Editing a minibinder against a Strongyloidea nonsense-mediated mRNA decay protein

The target is a nonsense-mediated mRNA decay protein from Strongyloidea, identified by orthology to a C. elegans protein.

Target sequence, possibly a single domain: MRLSPIENRRGTLKQDGSTPAAKPTPATTECKARSCCATLKEIILSPTWSNFLIPTTIGIIVYVLYKGLFKSIMDRVAKYCRSLRKIYDQEGINSSQAVLVRKKIRRILSELAESDENAHALEIFWRTSYYDPLTKLRREKRVDDNWFNVMVSVFCGELQCMLAESPRHAAMYNLYLGDLHRCV

Starting binder: TEEEELRRQLRRLLRRLLRLLQLLRRALQRGGDDDDDDDIDDLLEAIIRIVKQIRKIVKKIIKIIIKKR

The predicted pose of the binder on its target:
Amino acid sequence: MRLSPIENRRGTLKQDGSTPAAKPTPATTECKARSCCATLKEIILSPTWSNFLIPTTIGIIVYVLYKGLFKSIMDRVAKYCRSLRKIYDQEGINSSQAVLVRKKIRRILSELAESDENAHALEIFWRTSYYDPLTKLRREKRVDDNWFNVMVSVFCGELQCMLAESPRHAAMYNLYLGDLHRCV
Amino acid sequence: TEEEELRRQLRRLLRRLLRLLQLLRRALQRGGDDDDDDDIDDLLEAIIRIVKQIRKIVKKIIKIIIKKR
């Protein structure tokens, strides 16, 4: 896989990258997901379905599929977070589009509420979509204090909804709520 | 028997999972941002629910098998 040969950074040519580059080369996870699906098909069609080892094998295959699904979910969260930053730059943090996209991200993250693996995604969402935008506005000092406090209250309400939906991460949400209260 | 019923339920859930995964693959290949984004998110949610159900049933079947042995 030679996507980035030296000529690549040449400003020489824009090319193009022909780094073959725009290839959506699926990670190893994608290859494993296809293999898992093929294996599940063979098991379902097999006349030896009642074999003692088959349930354990299904458990492993479904676990591998779940790990691949987790990556897909994280890619979508990252996509929506990038879109949200563009919306913040163009329309502001209180625009109707910003509210809708934050709600989409919260919906996706609530599906992961029972997994420690989603704590990293939650931290990124908090920092990039709530904390950093607010502290940037505070630093700019042109923001009306009343409007800023309303936005903090709106963000607190959104975090409280997440806390209610995902008590497993209550410690993280309570820290975030504390951080928001300190901004007022 | 209870084990036979659980295995039949597992087979039904696995078939539904495979269908949802195929729909997800098709949706990801289309790559649209508008209507496809909501479809992809709905598919992911449905698949996660099925995966949780399958894991629960597999644990029950394994527990029954271990008791017999």

All structures and binding effects here are computed predictions, not experimental measurements.

1. Could p.Asp42Val/p.Ile48Tyr cost the binder some of its grip on the target? Result: No, the predicted grip tightens, and this becomes the best design so far. On the binder's second helix, Ile48 touches only target Ile73, whereas Tyr48 also packs against Tyr66 and Leu112 and hydrogen-bonds to Tyr66. Binder Val42 gives up a salt bridge to target Arg107. The ring's broader contact may help, but neither edit is tested alone.

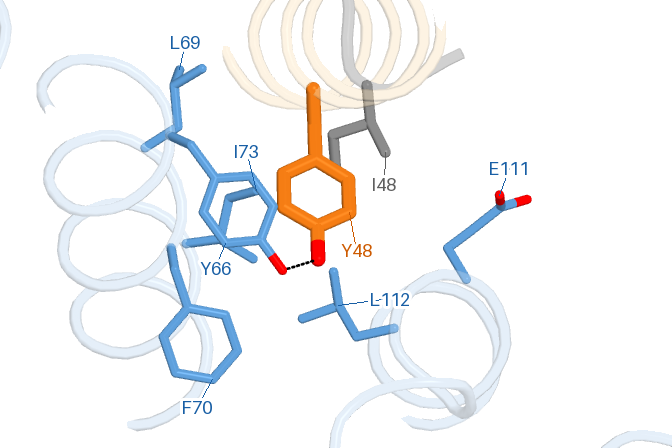
Binder p.Ile48Tyr near target Tyr66, Ile73 and Leu112, with the old side chain gray, the new one orange and target residues blue. The close-ups each come from a single predicted structure, whose polar contacts are dashed; only those that persist from model to model count as bonds in the text.

2. How is the thermodynamic favourability of binding affected by p.Leu14Ser/p.Leu28Trp/p.Ile40Glu? Result: It is predicted to fall sharply, so the edits are dropped. Leu14, on the binder's first helix, nestles among target Leu40, Ile44, Trp49 and Ile58; small, polar serine only grazes Ile58. Binder Trp28 reaches target Lys41, and binder Glu40 forms a salt bridge with target Arg76. Uncovering the hydrophobic patch plausibly outweighs these new contacts.

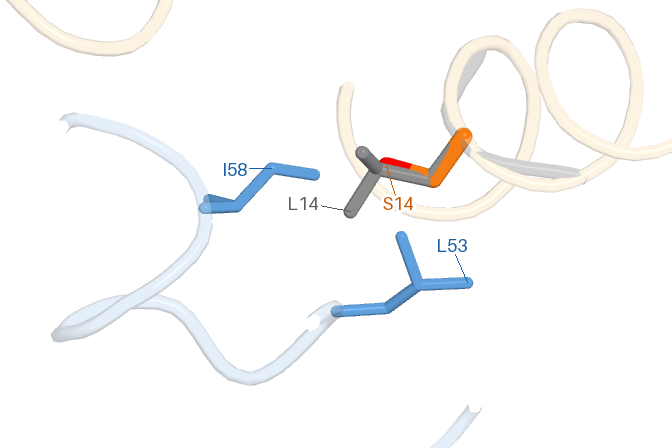
Binder p.Leu14Ser near target Leu53 and Ile58, with the old binder laid onto the new pose.

3. Is the p.Asp34Glu/p.Glu45Ile/p.Ile47Leu variant a weaker or stronger partner for the target? Result: Stronger, by prediction, and all three edits are kept. Binder position 45 trades a salt bridge with target Arg107 for packing against Ile108 and Glu111. Binder Leu47 retains the contact with target Leu69, and loop position 34 has no steady contact either way. The nonpolar contact at 45 is a plausible, unisolated contributor.

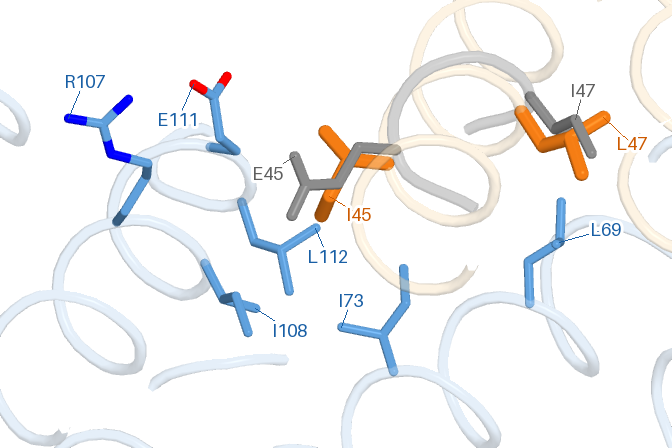
Binder p.Glu45Ile/p.Ile47Leu near target Leu69, Arg107, Ile108 and Glu111.

4. On a budget limited to variants that improve binding, does p.Leu10Phe/p.Leu14Ile/p.Tyr48Ile qualify? Result: It doesn't; predicted binding is about flat, and the best design so far stands. Binder Phe10 keeps leucine's target partners, Trp49 and Ile58, while binder Ile14 holds target Ile44 and exchanges Ile58 for Leu40. Binder Ile48 loses the hydrogen bond to target Tyr66 but keeps the packing and adds Leu69. Tyrosine therefore seems dispensable in this setting.

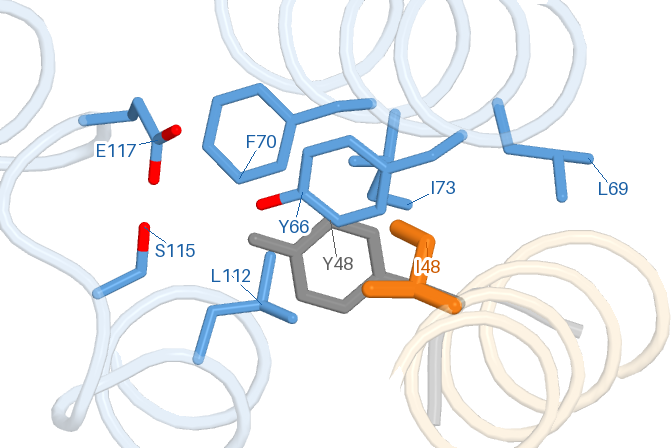
Binder p.Tyr48Ile near target Tyr66, Leu69, Phe70, Ile73 and Leu112.

5. What does p.Asp41Glu/p.Ile54Tyr do to complex formation? Result: It is predicted to be strongly disfavoured, and the edits are discarded. Binder Asp41 forms a salt bridge with target Arg76 and a hydrogen bond with Tyr80. The longer glutamate keeps Tyr80 but leaves Arg76 for Lys104, Arg107 and Ile108. Binder Tyr54 adds target Ile58 to its Val62 contact. Leaving Arg76, or added bulk at 54, may be responsible.

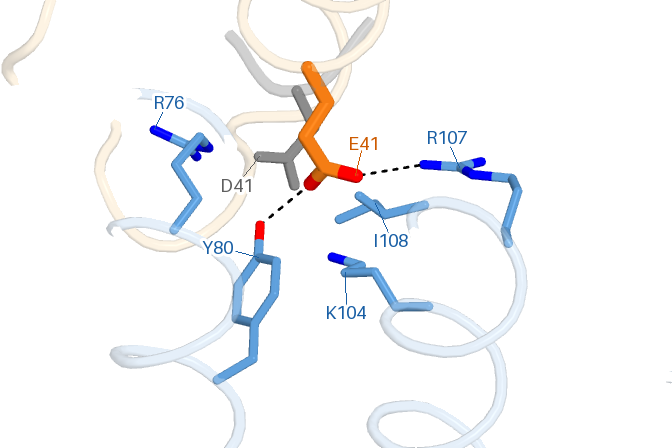
Binder p.Asp41Glu near target Arg76, Tyr80, Lys104, Arg107 and Ile108.

6. Is p.Asp41Tyr/p.Arg49Leu predicted to bind less well than the best design so far? Result: Yes, weaker binding is predicted, so it is set aside. Binder Tyr41 rests on target Ile108, abandoning Arg76 and Tyr80. Binder Leu49 scarcely reaches target Glu111, with which arginine forms a salt bridge. Removing both charge pairs with little packing in return could explain the decline.

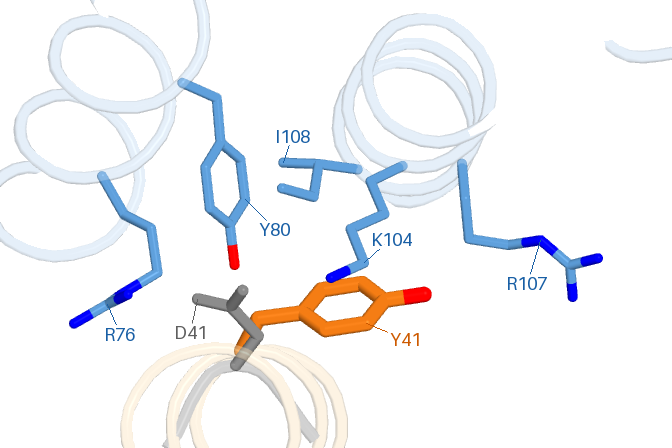
Binder p.Asp41Tyr near target Arg76, Tyr80 and Ile108.

7. Could p.Arg7Ile/p.Leu28Ile/p.Tyr48Phe loosen the binder's grip? Result: No, the modelled grip stays much as before, and the edits are not adopted. Binder Ile7 packs on target Trp49, replacing arginine's hydrogen bonds to the Trp49 and Ser50 backbone. Binder Ile28 loses touch with target Glu30. Binder Phe48 keeps all of tyrosine's packing without the hydrogen bond, suggesting that the hydroxyl matters little.

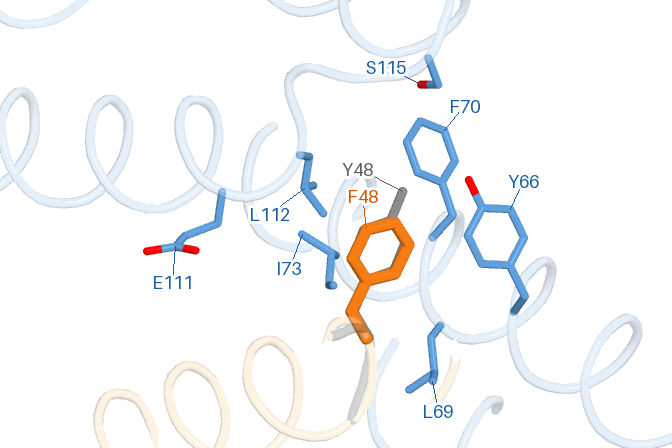
Binder p.Tyr48Phe near target Tyr66, Phe70, Ile73 and Leu112.

8. How does p.Arg7Asn/p.Asp41Ile/p.Tyr48Phe affect the favourability of binding? Result: It is computed to be essentially unaffected, and nothing is carried forward. Binder Asn7 swaps backbone hydrogen bonds for contact with target Trp49, and binder Phe48 again preserves the packing. Binder Ile41 forfeits aspartate's polar bonds but lies against target Ile73, Arg76 and Ile108, while binder Asp38 takes over hydrogen bonding to target Tyr80. These replacements may offset the losses.

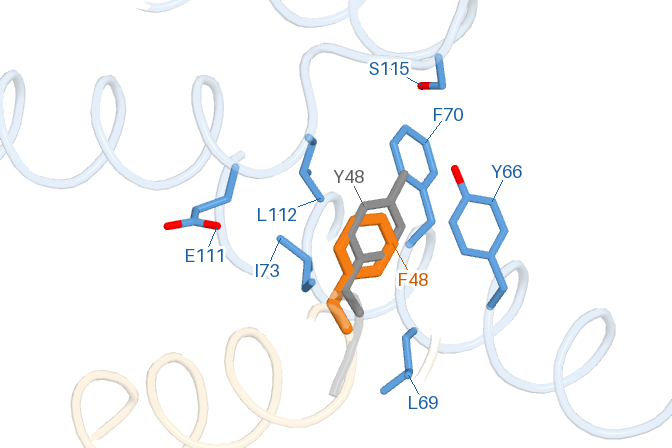
Binder p.Tyr48Phe beside target Tyr66, Leu69, Phe70, Ile73 and Leu112.

9. Is the p.Asp41Gln/p.Leu47Trp/p.Val58Phe variant a weaker or stronger partner? Result: Much weaker, the prediction suggests, and it is dropped. Before the edits, binder Asp41 engages target Arg76 and Tyr80, binder Leu47 meets target Leu69, and binder Val58 meets target Ile58. The variant cannot be placed reliably, so its contacts offer no explanation. Crowding by the larger rings and the lost charge are both possibilities.

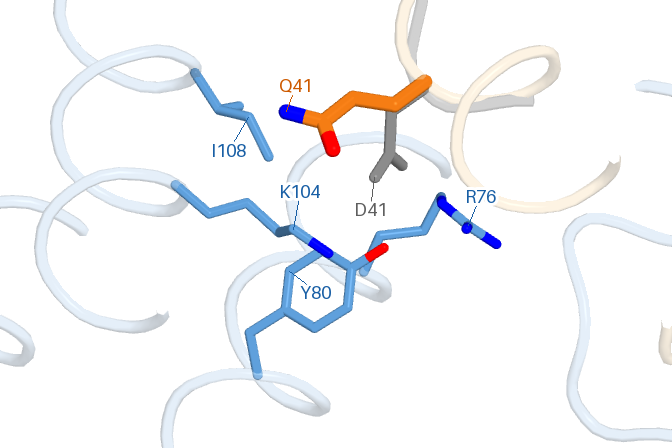
Binder p.Asp41Gln near target Arg76 and Tyr80, with the variant laid onto the earlier design's pose.

10. If only improved binding earns a place, does p.Arg11Lys/p.Leu14Phe/p.Tyr48Lys qualify? Result: It doesn't; predicted binding goes down. Binder Lys11 only brushes target Trp49, where arginine packs. Binder Phe14 shifts from target Ile58 toward Cys37, Leu40 and Lys41, and binder Leu18 loses target Leu40 and Lys41. Binder Lys48 keeps tyrosine's contacts but brings a charge among largely nonpolar side chains. Any of these changes could contribute.

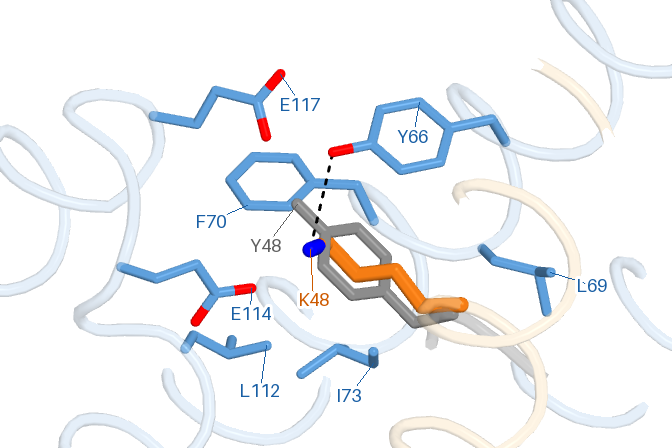
Binder p.Tyr48Lys near target Tyr66, Phe70, Ile73 and Leu112.

11. What follows for complex formation from p.Leu44Trp/p.Arg55Trp/p.Ile65Met? Result: It is predicted to be heavily disfavoured, and the best design so far stays. Binder Trp44 adds target Leu69 to leucine's partners Ser72, Ile73 and Arg76. Binder Trp55 leaves target Val62 and Tyr66 for Gly59, and binder Met65 moves from target Phe52 to Pro55. Losing arginine's long reach at 55 may matter, though this is not isolated.

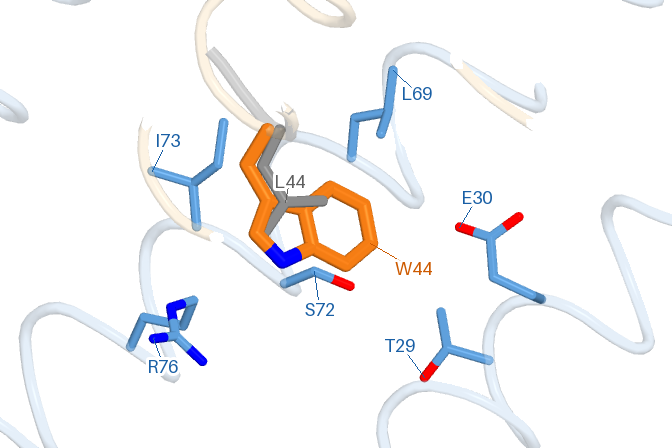
Binder p.Leu44Trp near target Leu69, Ser72, Ile73 and Arg76.

12. Should p.Arg7Leu/p.Leu44Tyr be expected to bind less well than the best design so far? Result: No, comparable binding is expected, and the edits are left behind. Binder Leu7 exchanges backbone hydrogen bonds for packing on target Trp49. Binder Tyr44 keeps target Ser72, Ile73 and Arg76 and adds Leu69, as tryptophan does. The site apparently has room for a ring without rewarding it.

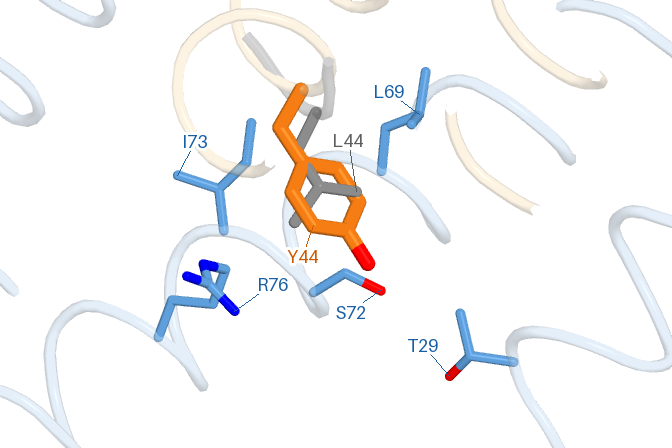
Binder p.Leu44Tyr near target Leu69, Ser72, Ile73 and Arg76.

13. Could p.Leu28Phe/p.Gly32Val cost the binder some grip? Result: No, the predicted grip is about the same, and neither edit is kept. Binder Phe28 touches target Glu30 just as leucine does, and loop position 32 makes no lasting contact as glycine or valine. Extra hydrophobic bulk at this edge seems to find nothing new to cover.

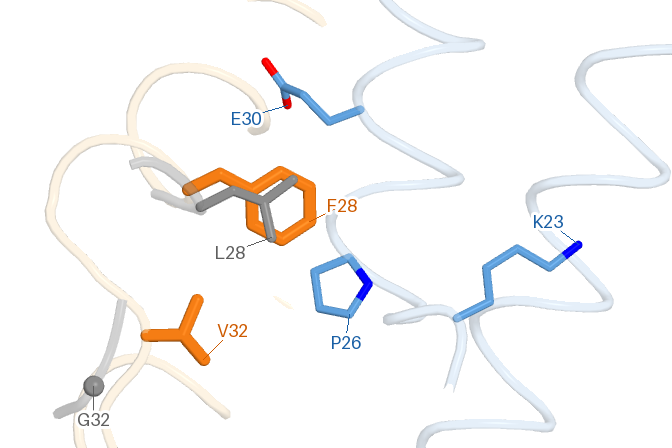
Binder p.Leu28Phe/p.Gly32Val with target Lys23, Pro26 and Glu30.

14. How is the favourability of binding affected by p.Arg25Ile/p.Asp41Ile? Result: It is predicted to stay about level, so the best design so far remains. Binder Ile25 meets target Ala33 and Arg34, where arginine has no steady contact. Binder Ile41 again trades polar bonds for packing on target Ile73, Arg76 and Ile108, with binder Asp38 bonding to target Tyr80. Notably, both tolerated residues at 41, aspartate and isoleucine, stay against target Arg76.

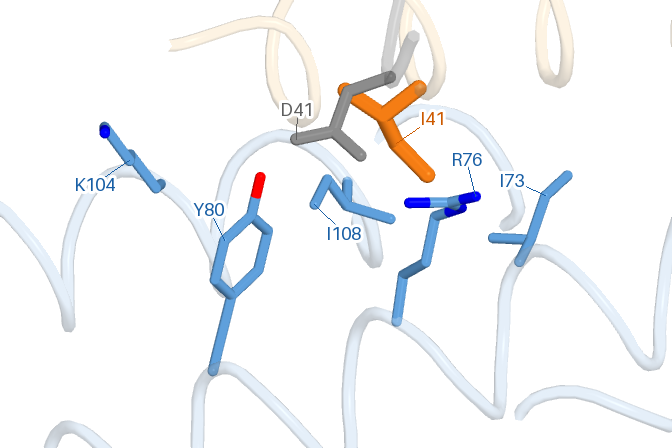
Binder p.Asp41Ile near target Ile73, Arg76, Tyr80 and Ile108.

15. Is the p.Leu21Phe/p.Leu28Glu/p.Val51Ala variant a weaker or stronger partner? Result: Stronger, according to the prediction, and it becomes the best design so far. Binder Phe21 extends from target Leu65 to Cys37 and Leu69. Binder Ala51 keeps target Tyr66 but releases Val62, Leu65 and Leu69, and binder Glu28 loses contact with target Glu30. The ring on one helix may use space vacated on the other, though the edits are only tested together.

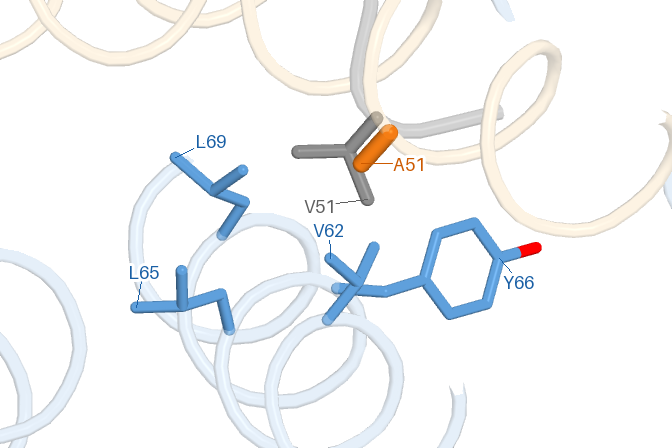
Binder p.Val51Ala near target Val62, Leu65, Tyr66 and Leu69.

16. With a budget only for improved binding, does p.Leu14Met/p.Leu47Ile/p.Arg55Phe qualify? Result: It doesn't; predicted binding drops steeply. Binder Met14 loses target Trp49, and binder Phe55 keeps target Tyr63 but loses Tyr66. Binder Ile47 still touches target Leu69, although binder Phe21 no longer does. As in step 11, a ring at 55 accompanies a large decline, but the damage may be shared.

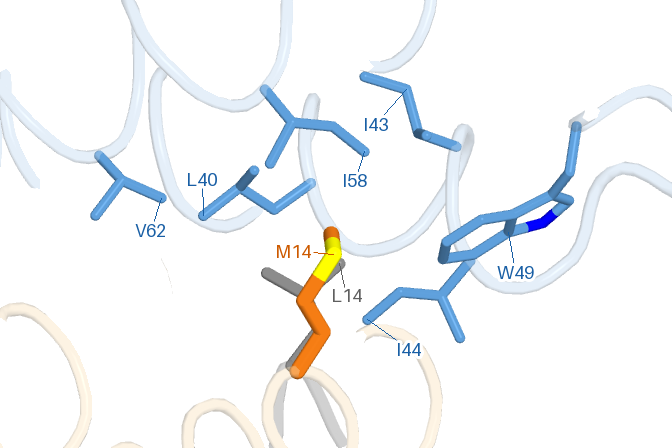
Binder p.Leu14Met near target Leu40, Ile44, Trp49 and Ile58.

17. What is the effect of p.Leu14Ala/p.Arg25Lys on complex formation? Result: It is predicted to be disfavoured, and the edits are dropped. Binder Ala14 retains target Ile44 but cannot reach Leu40, Trp49 or Ile58. Binder Lys25 only skims target Arg34, whose like charge lies close to the arginine it replaces. That swap is conservative, so the underfilled hydrophobic patch is the likelier cause.

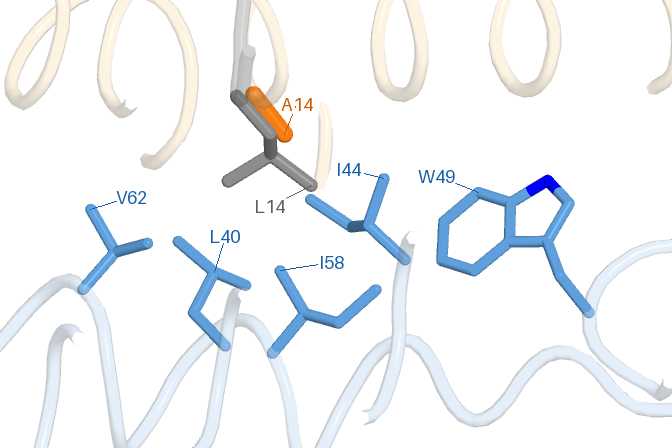
Binder p.Leu14Ala near target Leu40, Ile44, Trp49 and Ile58.

18. Would p.Leu14Ala/p.Arg25Tyr/p.Lys52Tyr be expected to bind less well than the best design so far? Result: Yes, weaker binding is expected, and it is not kept. Binder Tyr25 removes the like-charge pairing with target Arg34 and touches Glu30, while binder Tyr52 packs on target Tyr66 as lysine does. Binder Ala14 again holds only target Ile44. The repeated decline with different accompanying edits points toward position 14.

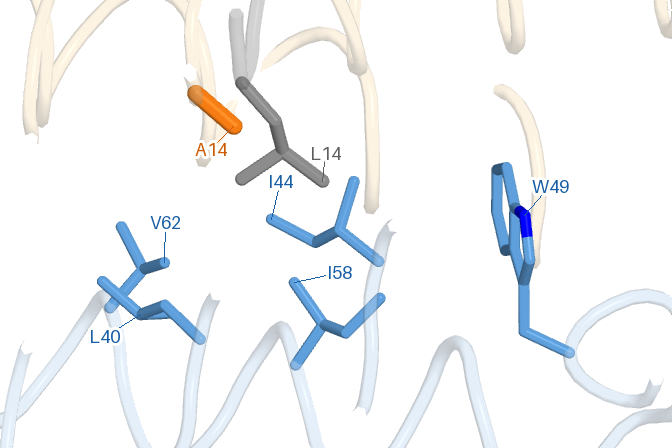
Binder p.Leu14Ala beside target Leu40, Ile44, Trp49, Ile58 and Val62.

The best design overall comes from step 15 and carries the edits of steps 1, 3 and 15. It is predicted to bind far better than the start, with a confidently modelled interface.

Final binder: TEEEELRRQLRRLLRRLLRLFQLLRRAEQRGGDEDDDDDIDVLLIALYRIAKQIRKIVKKIIKIIIKKR

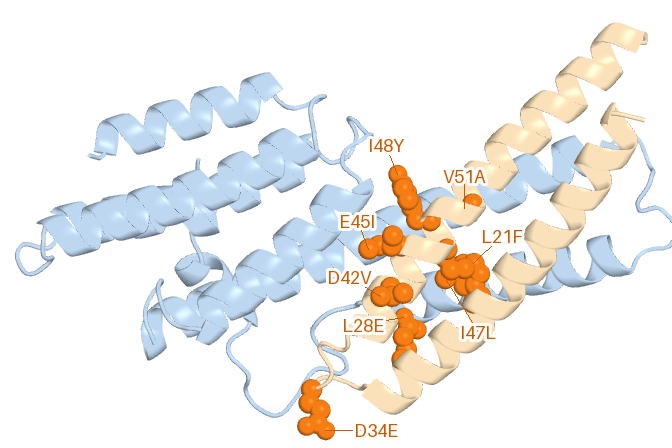
The final complex, with the target pale blue, the binder pale orange and side chains that differ from the start as orange spheres.

What does this target want from a binder? The predictions favour well-fitted hydrophobic packing from both helices, though grouped edits leave individual credit uncertain. On the first helix, they favour leucine at 14 against target Leu40, Ile44, Trp49 and Ile58, with isoleucine tolerated. Binder Phe21, paired with a small Ala51, covers target Cys37, Leu65 and Leu69. On the second helix, they favour nonpolar side chains at binder 44, 45 and 47, and tyrosine, phenylalanine or isoleucine at 48 against target Tyr66, Phe70, Ile73 and Leu112. Binder 41 does best as aspartate or isoleucine against target Arg76, and the best design retains Arg49 opposite target Glu111 and Arg55 along target Tyr63 and Tyr66. Binder positions 7 and 28 appear permissive.

The predictions argue against shrinking binder position 14 or placing methionine or phenylalanine there. Variants with glutamate, glutamine or tyrosine at binder 41, lysine at 48, or larger rings at 47, 54, 55 or 58 are also predicted to bind less well.